Designing a minibinder for a Synergistota FAD-binding protein

An arginine on a target loop meets both acidic and aromatic side chains of the starting design, a helical minibinder of 85 residues. The target is an FAD-binding FR-type domain-containing protein from Synergistota, and its site also offers other arginines, glycine-rich stretches and small hydrophobic patches. All structures and binding effects described here come from computational prediction, not from experiments.

Target sequence: MTNCNCNAQEVNDYILPVVKNKKLAERLYWMTFEAPALAESVRAGHSIMVFPNHETDPLLGRPFAVADADAARGEISLCYVLVGRGTEMMSRVSAGAKLRVRGFLGKPCPDTDDELILAGGGVGAAALMMKKRERRERSSLYIGMPGRGYEGYAEEILSIHPDAKIFADDGSFGEGDSMFKVLPRPLGEGVQAWCCGPGGFLEAMRCHYVDTPRRLYYLLDKRMACGYGGCMGCVIETANGLKRVCVDQSLFRADEVNIHDN

Starting binder, the first reference: SDIFDEIEKLFEKLIKKNSINFFIQELLEASQEELEEIQEQYKIDGDPKEYKELLKMLLEDVMDFMAEEDEEAYKELEKIKNKIR

Co-folded model of the target and the binder:
Amino acid sequence: MTNCNCNAQEVNDYILPVVKNKKLAERLYWMTFEAPALAESVRAGHSIMVFPNHETDPLLGRPFAVADADAARGEISLCYVLVGRGTEMMSRVSAGAKLRVRGFLGKPCPDTDDELILAGGGVGAAALMMKKRERRERSSLYIGMPGRGYEGYAEEILSIHPDAKIFADDGSFGEGDSMFKVLPRPLGEGVQAWCCGPGGFLEAMRCHYVDTPRRLYYLLDKRMACGYGGCMGCVIETANGLKRVCVDQSLFRADEVNIHDN
Amino acid sequence: SDIFDEIEKLFEKLIKKNSINFFIQELLEASQEELEEIQEQYKIDGDPKEYKELLKMLLEDVMDFMAEEDEEAYKELEKIKNKIR
Repeated sequence: MTNCNCNAQEVNDYILPVVKNKKLAERLYWMTFEAPALAESVRAGHSIMVFPNHETDPLLGRPFAVADADAARGEISLCYVLVGRGTEMMSRVSAGAKLRVRGFLGKPCPDTDDELILAGGGVGAAALMMKKRERRERSSLYIGMPGRGYEGYAEEILSIHPDAKIFADDGSFGEGDSMFKVLPRPLGEGVQAWCCGPGGFLEAMRCHYVDTPRRLYYLLDKRMACGYGGCMGCVIETANGLKRVCVDQSLFRADEVNIHDN
Repeated sequence: SDIFDEIEKLFEKLIKKNSINFFIQELLEASQEELEEIQEQYKIDGDPKEYKELLKMLLEDVMDFMAEEDEEAYKELEKIKNKIR
């Protein structure tokens, strides 16, 4: 969808077996595909397009950031919210069934020698979790969620990243009700913070790290860029001009972008 | 204004209202994508009865989530859904 006019790497269609489609919360699911080739090449910042219906082609694909990759098992996973016909059809898919998948969309997040603080929540935390896998010992993962009813999501994250810090807004489990009470500040030399979430969360991160604004980065995806207005082709305004999120860049320094809804 | 425009404006309002809630934001953004699909299918040669059912289903999904999160949003969604006949 967003890849037709860019210098992106090769994008292919695959027919992939679903090996797990697990309900984590009332409207939250974790889907895992058998995909050995994709599991070896996926990077943080990549998304895939999932097509919920093989037999009739009226449905557009649904994009999802890749939330986990296990190269040894040849598996990739995503997290999705159940709303509308497309994801409802996805929620009915049994293990063993096959779906058409297109990937990868987007560009991988850049490498860095810096230590990473990875902060976010919801399904937008997918790239953060992928980056945690790439940077196991030189990164810390902080994930927020509502609390009661989301224990299954916390369990899934912790099964993959046992040192992740989970924050339940209602205080029912995890490390407390707000990551802002424990996120280290200021960001030291050789430390960056990467974050993904709704605009209010991103603004709170900016305020939290006001003393080191050049060390805070936003992970943005197609939907976030479109939600910030003016996006014909997923374009966002930056200090260095207009950028296409899914093609040009997915990681943006917080002091170089305007994320306010106007 | 048409019903698609009304739903879109309400979704945008709710996204702004819930600017720190990860899952409400994800739900509403996914709902915007579903709304766009329904609208595109209708433009191509959609059966008016079918797209109205799809819109009702979408609104009901959002309403089910909002029932315990934002009662005002639930009522606004229900009002729009009731216009779809």

What does S19F/E50Q/L54Q do to the starting design? Predicted affinity decreases sharply. In the reference, the backbone of binder Ser19 hydrogen-bonds to that of target Gly200, while Leu54 only grazes target Arg85 and Glu50 has no lasting partner. The variant cannot be placed reliably. A bulky ring may disturb the binder's loop, but any of the replacements could be responsible.

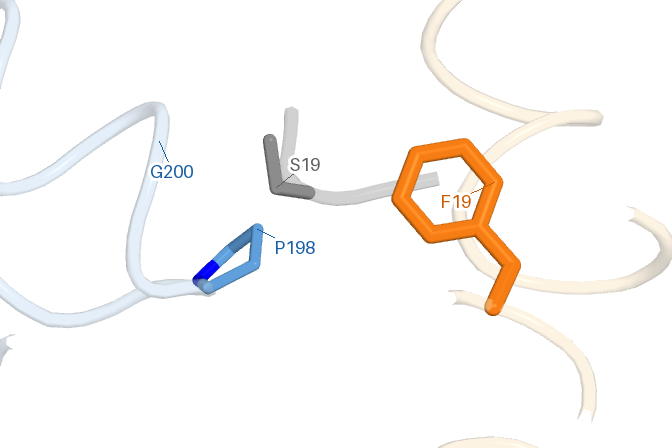
S19F overlaid on the reference pose, with the old side chain gray, the new one orange, and target Pro198 and Gly200 blue. Each close-up shows one of several predicted models, with close polar atoms joined by dashes; the description keeps to bonds found in a majority of the models.

How does F22W/F65I fare? It is expected to be a much weaker binder. Phe22, on the binder's second helix, lies against target glycines, Pro198 and Phe201, and Phe65 rests on the loop arginine, target Arg27. No dependable arrangement emerges for the variant, perhaps because tryptophan is too large to sit so close to the target backbone.

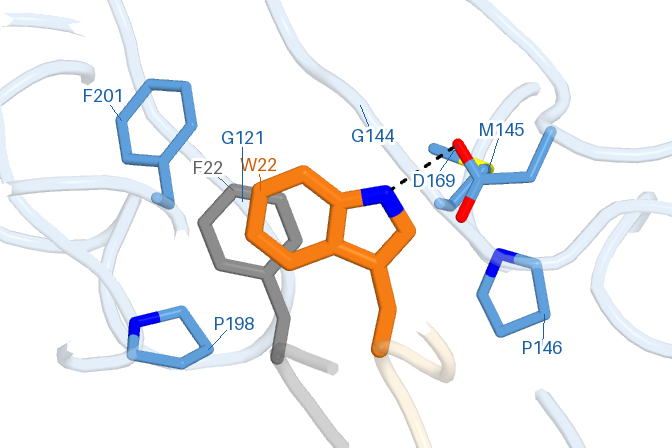
F22W among target Gly121, Gly144, Pro198 and Phe201.

What follows from E12K/N18K/F65I? The modelled interface improves, and this variant becomes the reference. Binder positions 12 and 18 make no steady target contact before or after, and Ile65 still leans on target Arg27. The binder shifts: target Gly200 leaves Ser19 and Ile20, instead touching Phe22 and hydrogen-bonding through its backbone to Gln25. No single replacement can be credited, though the result points to F22W as the previous variant's problem.

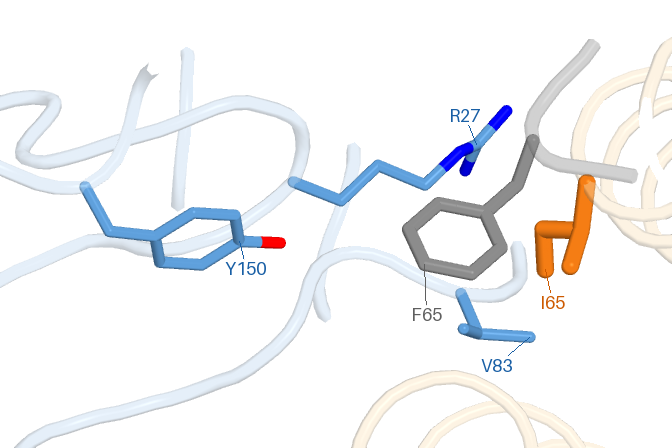
F65I beside target Arg27, Val83 and Tyr150.

What happens with E34M/E40Q? The pair is predicted to be very harmful. Binder Glu34 forms a salt bridge with target Arg62 and touches Gly84, whereas Glu40 merely brushes target Leu60. Methionine cannot keep that charge pair, a likely reason the variant finds no convincing placement.

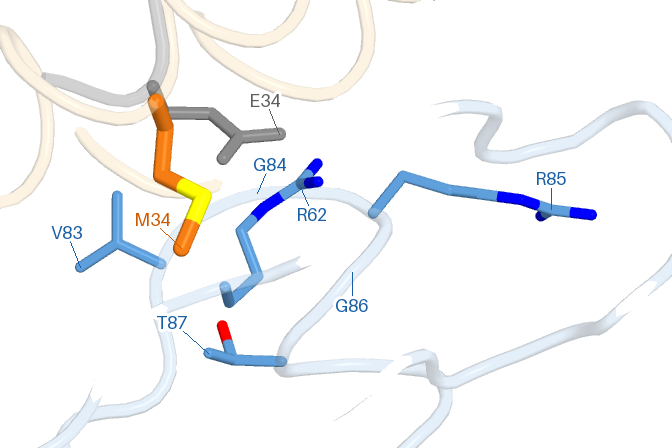
E34M overlaid near target Arg62 and Gly84.

And with E34D/E50Y? Predicted affinity falls steeply, leaving the binding geometry uncertain. Aspartate keeps the charge at binder position 34 but is shorter and may not reach target Arg62 properly. The tyrosine could also matter, although binder Glu50 has no regular target partner in the reference.

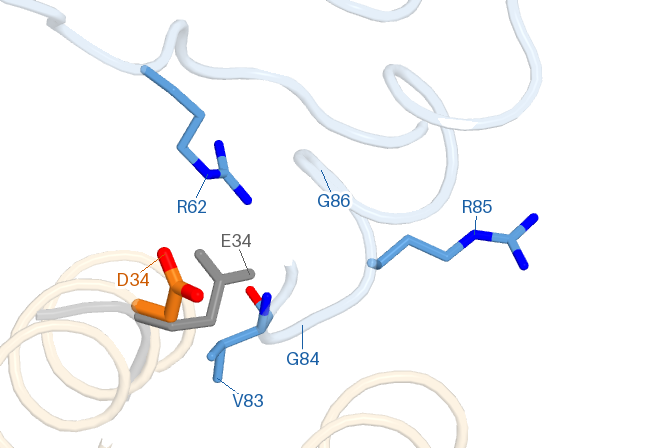
E34D overlaid near target Arg62, Gly84 and Gly86.

How does the complex respond to F22Q/L54M? The modelled interface deteriorates severely, with no trustworthy fit remaining. In the reference, binder Phe22 covers target Gly200 and Phe201, and Leu54 lies along target Arg85. Polar glutamine is plausibly a poor substitute for a ring on that nonpolar patch, though its effect is not isolated.

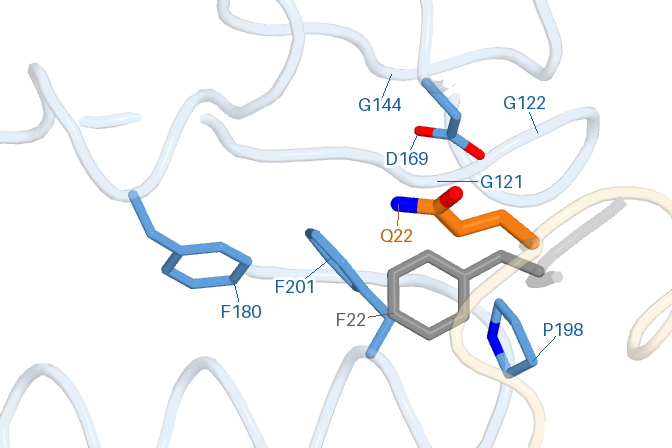
F22Q with target Gly121, Pro198 and Phe201.

What is the effect of F22Y/F23N/E50Q? A far weaker binder is expected. The replacements add polarity where binder Phe22 meets target Gly200 and Phe201 and where Phe23 meets target Pro146 and Tyr150, and they neutralize binder Glu50. Without a reliable complex, the contacts cannot show which change matters.

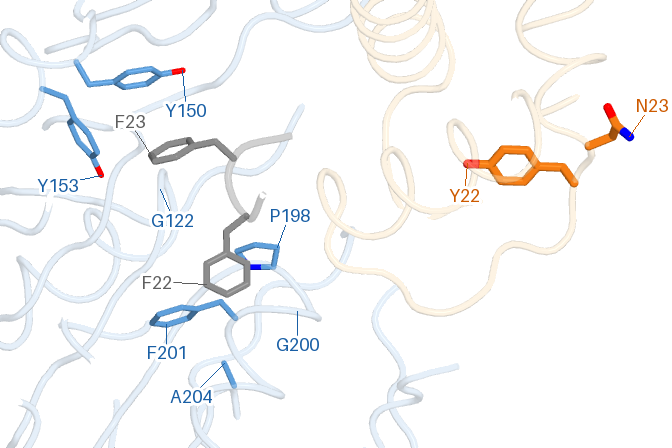
F22Y/F23N overlaid near target Tyr150, Gly200 and Phe201.

Where does E26S/S31L/D61W lead? Predicted affinity decreases greatly, and the binder's position is unresolved. In the reference, binder Asp61 forms a salt bridge with target Arg27 and hydrogen-bonds to the Gly84 backbone. Binder Glu26 bonds to the backbone of target Val123, while Ser31 hardly reaches target Val83. Losing both acidic anchors probably costs more than added hydrophobic bulk can repay.

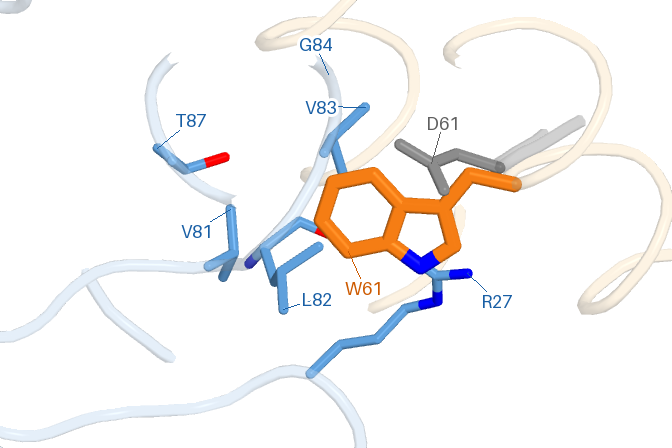
D61W overlaid near target Arg27, Val83 and Gly84.

What about E37M/M57F? Predicted affinity increases greatly, making this the new reference. Binder Glu37 only rests against target Arg62, whereas Met37 also reaches Leu60 and Ala225. On the third helix, Phe57 keeps the old methionine's contact with target Arg85 and adds Gly84 and Glu88. Both may contribute through broader packing, since even charged side chains offer nonpolar stems.

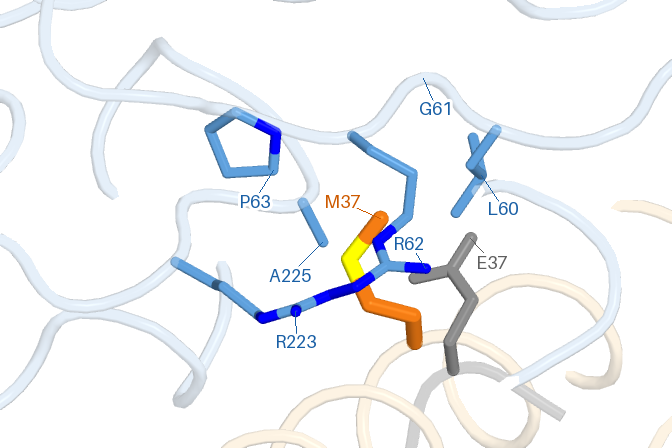
E37M with target Leu60, Arg62 and Ala225.

How does K12Y/L27W compare? It is predicted to be highly harmful and yields no credible complex. Binder Lys12 makes no lasting target contact, but Leu27 nestles against target Arg27, Val81 and Val83. Tryptophan may simply overfill that space.

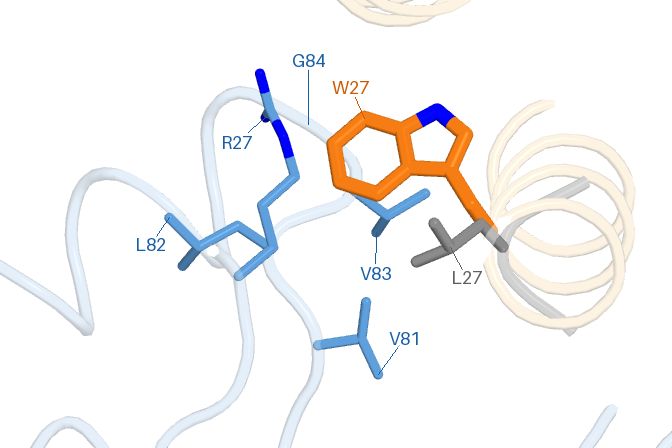
L27W beside target Arg27, Val81 and Val83.

What comes of L27E/E33A/Q41E? The modelled interface deteriorates drastically, with no settled binding mode. Binder position 27 now brings a charge to the target valines, Ala33 is too short for Glu33's packing against target Arg223, and Glu41 lacks the amide with which Gln41 bonds to the target Leu60 backbone. Together with L27W, this suggests that position 27 prefers a moderate hydrophobic side chain, although neither variant isolates it.

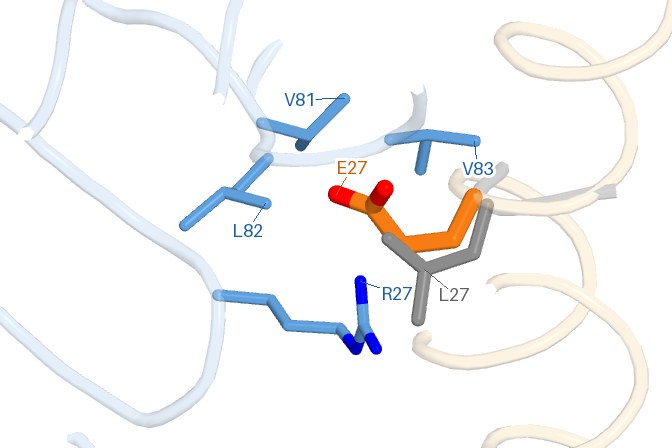
L27E overlaid near target Arg27, Val81 and Val83.

What does F22W/E36H/I84V bring? This variant is expected to bind far more weakly, and its placement is doubtful. Binder Glu36 and Ile84 have no steady target partners, so suspicion falls again on enlarging Phe22 beside target Gly200 and Phe201.

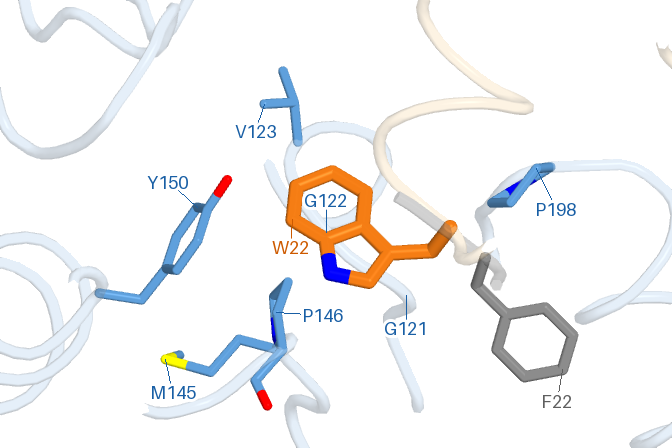
F22W overlaid near target Gly122, Pro146 and Pro198.

How does E33A/L54N turn out? It is predicted to be helpful and is carried forward as the reference. Binder Asn54 exchanges leucine's packing against target Leu59 and Arg85 for a hydrogen bond to Arg85, which also gains a salt bridge from binder Glu50. These polar links seem to outweigh the lost contacts, including that of binder position 33 with target Arg223.

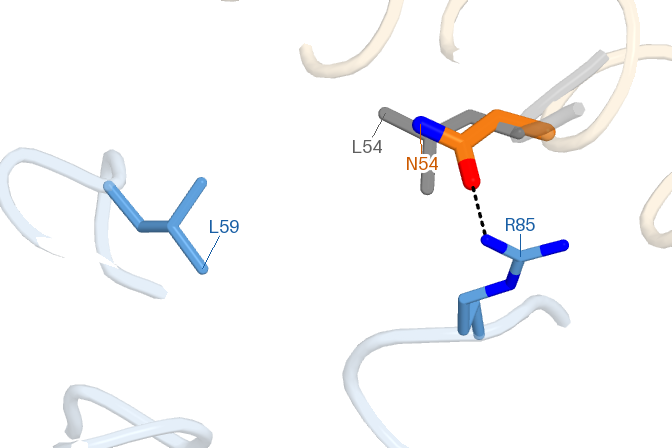
L54N with target Leu59 and Arg85.

What results from E40M/D61I? Predicted affinity drops a long way. Binder Ile61 touches target Leu82 and Val83 but gives up aspartate's salt bridge to Arg27 and hydrogen bond to the Gly84 backbone. Binder Leu27 and Ile65 also lose target Arg27, and Met40 only skims target Leu60, which Glu40 rested on. The unravelling around Arg27 is the likeliest cause.

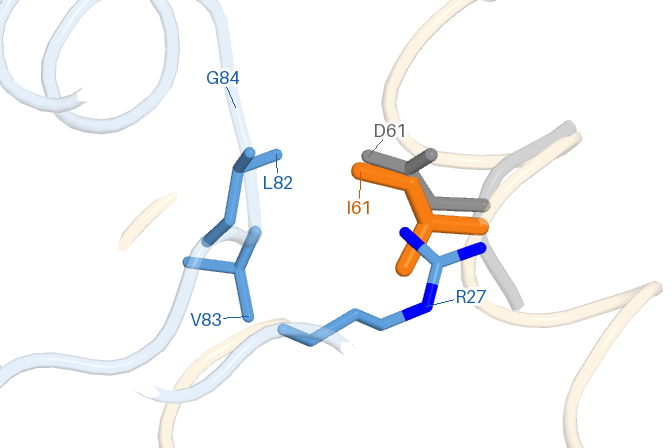
D61I with target Arg27, Leu82, Val83 and Gly84.

What does F22Y/F23N do? It is predicted to be harmless but no real gain, so the reference stays. Binder Tyr22 keeps the contacts with target Gly200 and Phe201, while Asn23 still touches target Pro146 and trades packing against Tyr150 for a hydrogen bond. This casts suspicion on E50Q in the earlier F22Y/F23N/E50Q variant, though the reference has since changed.

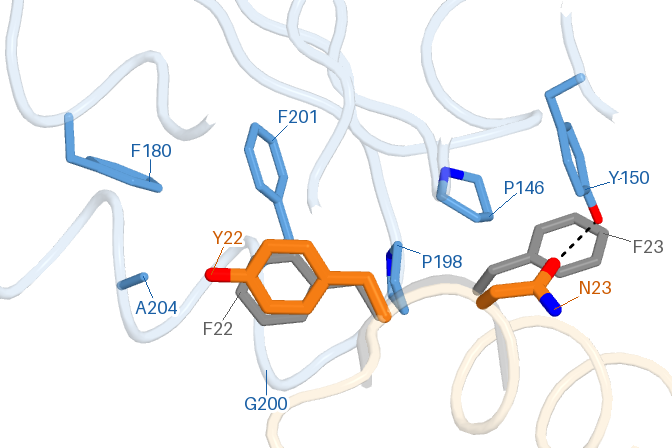
F22Y/F23N with target Pro146, Tyr150, Gly200 and Phe201.

The best design overall carries E12K/N18K/E33A/E37M/L54N/M57F/I65 in its sequence, the last from F65I, and is expected to be a much stronger binder than the start.

Final sequence: SDIFDEIEKLFKKLIKKKSINFFIQELLEASQAELEMIQEQYKIDGDPKEYKENLKFLLEDVMDIMAEEDEEAYKELEKIKNKIR

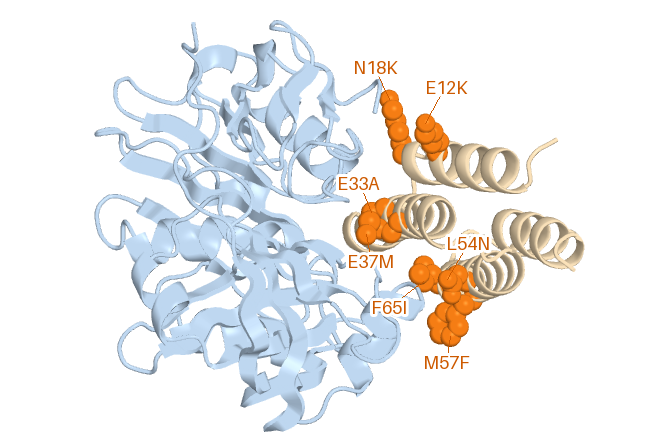
The final complex, with the target pale blue, the binder pale orange, and side chains that differ from the start as orange spheres.

What does this target want from a binder? The predictions favor polar partners for its arginines: binder Glu34 for Arg62, Asp61 and Asp64 for Arg27, and Glu50 and Asn54 for Arg85. Around these they favor nonpolar packing, with binder Met37 against target Leu60 and Ala225, Phe57 along target Arg85, and a leucine-sized residue at position 27. Binder position 22 appears to suit phenylalanine or tyrosine, and position 23 a ring or a hydrogen-bond partner for target Tyr150.

Because the replacements come in groups, the cautions are inferences. The predictions disfavor tryptophan or glutamine at binder position 22, bulk or negative charge at 27, shortening or neutralizing Glu34, and hydrophobic replacements for Asp61. Every variant that replaces Glu50 also fares badly.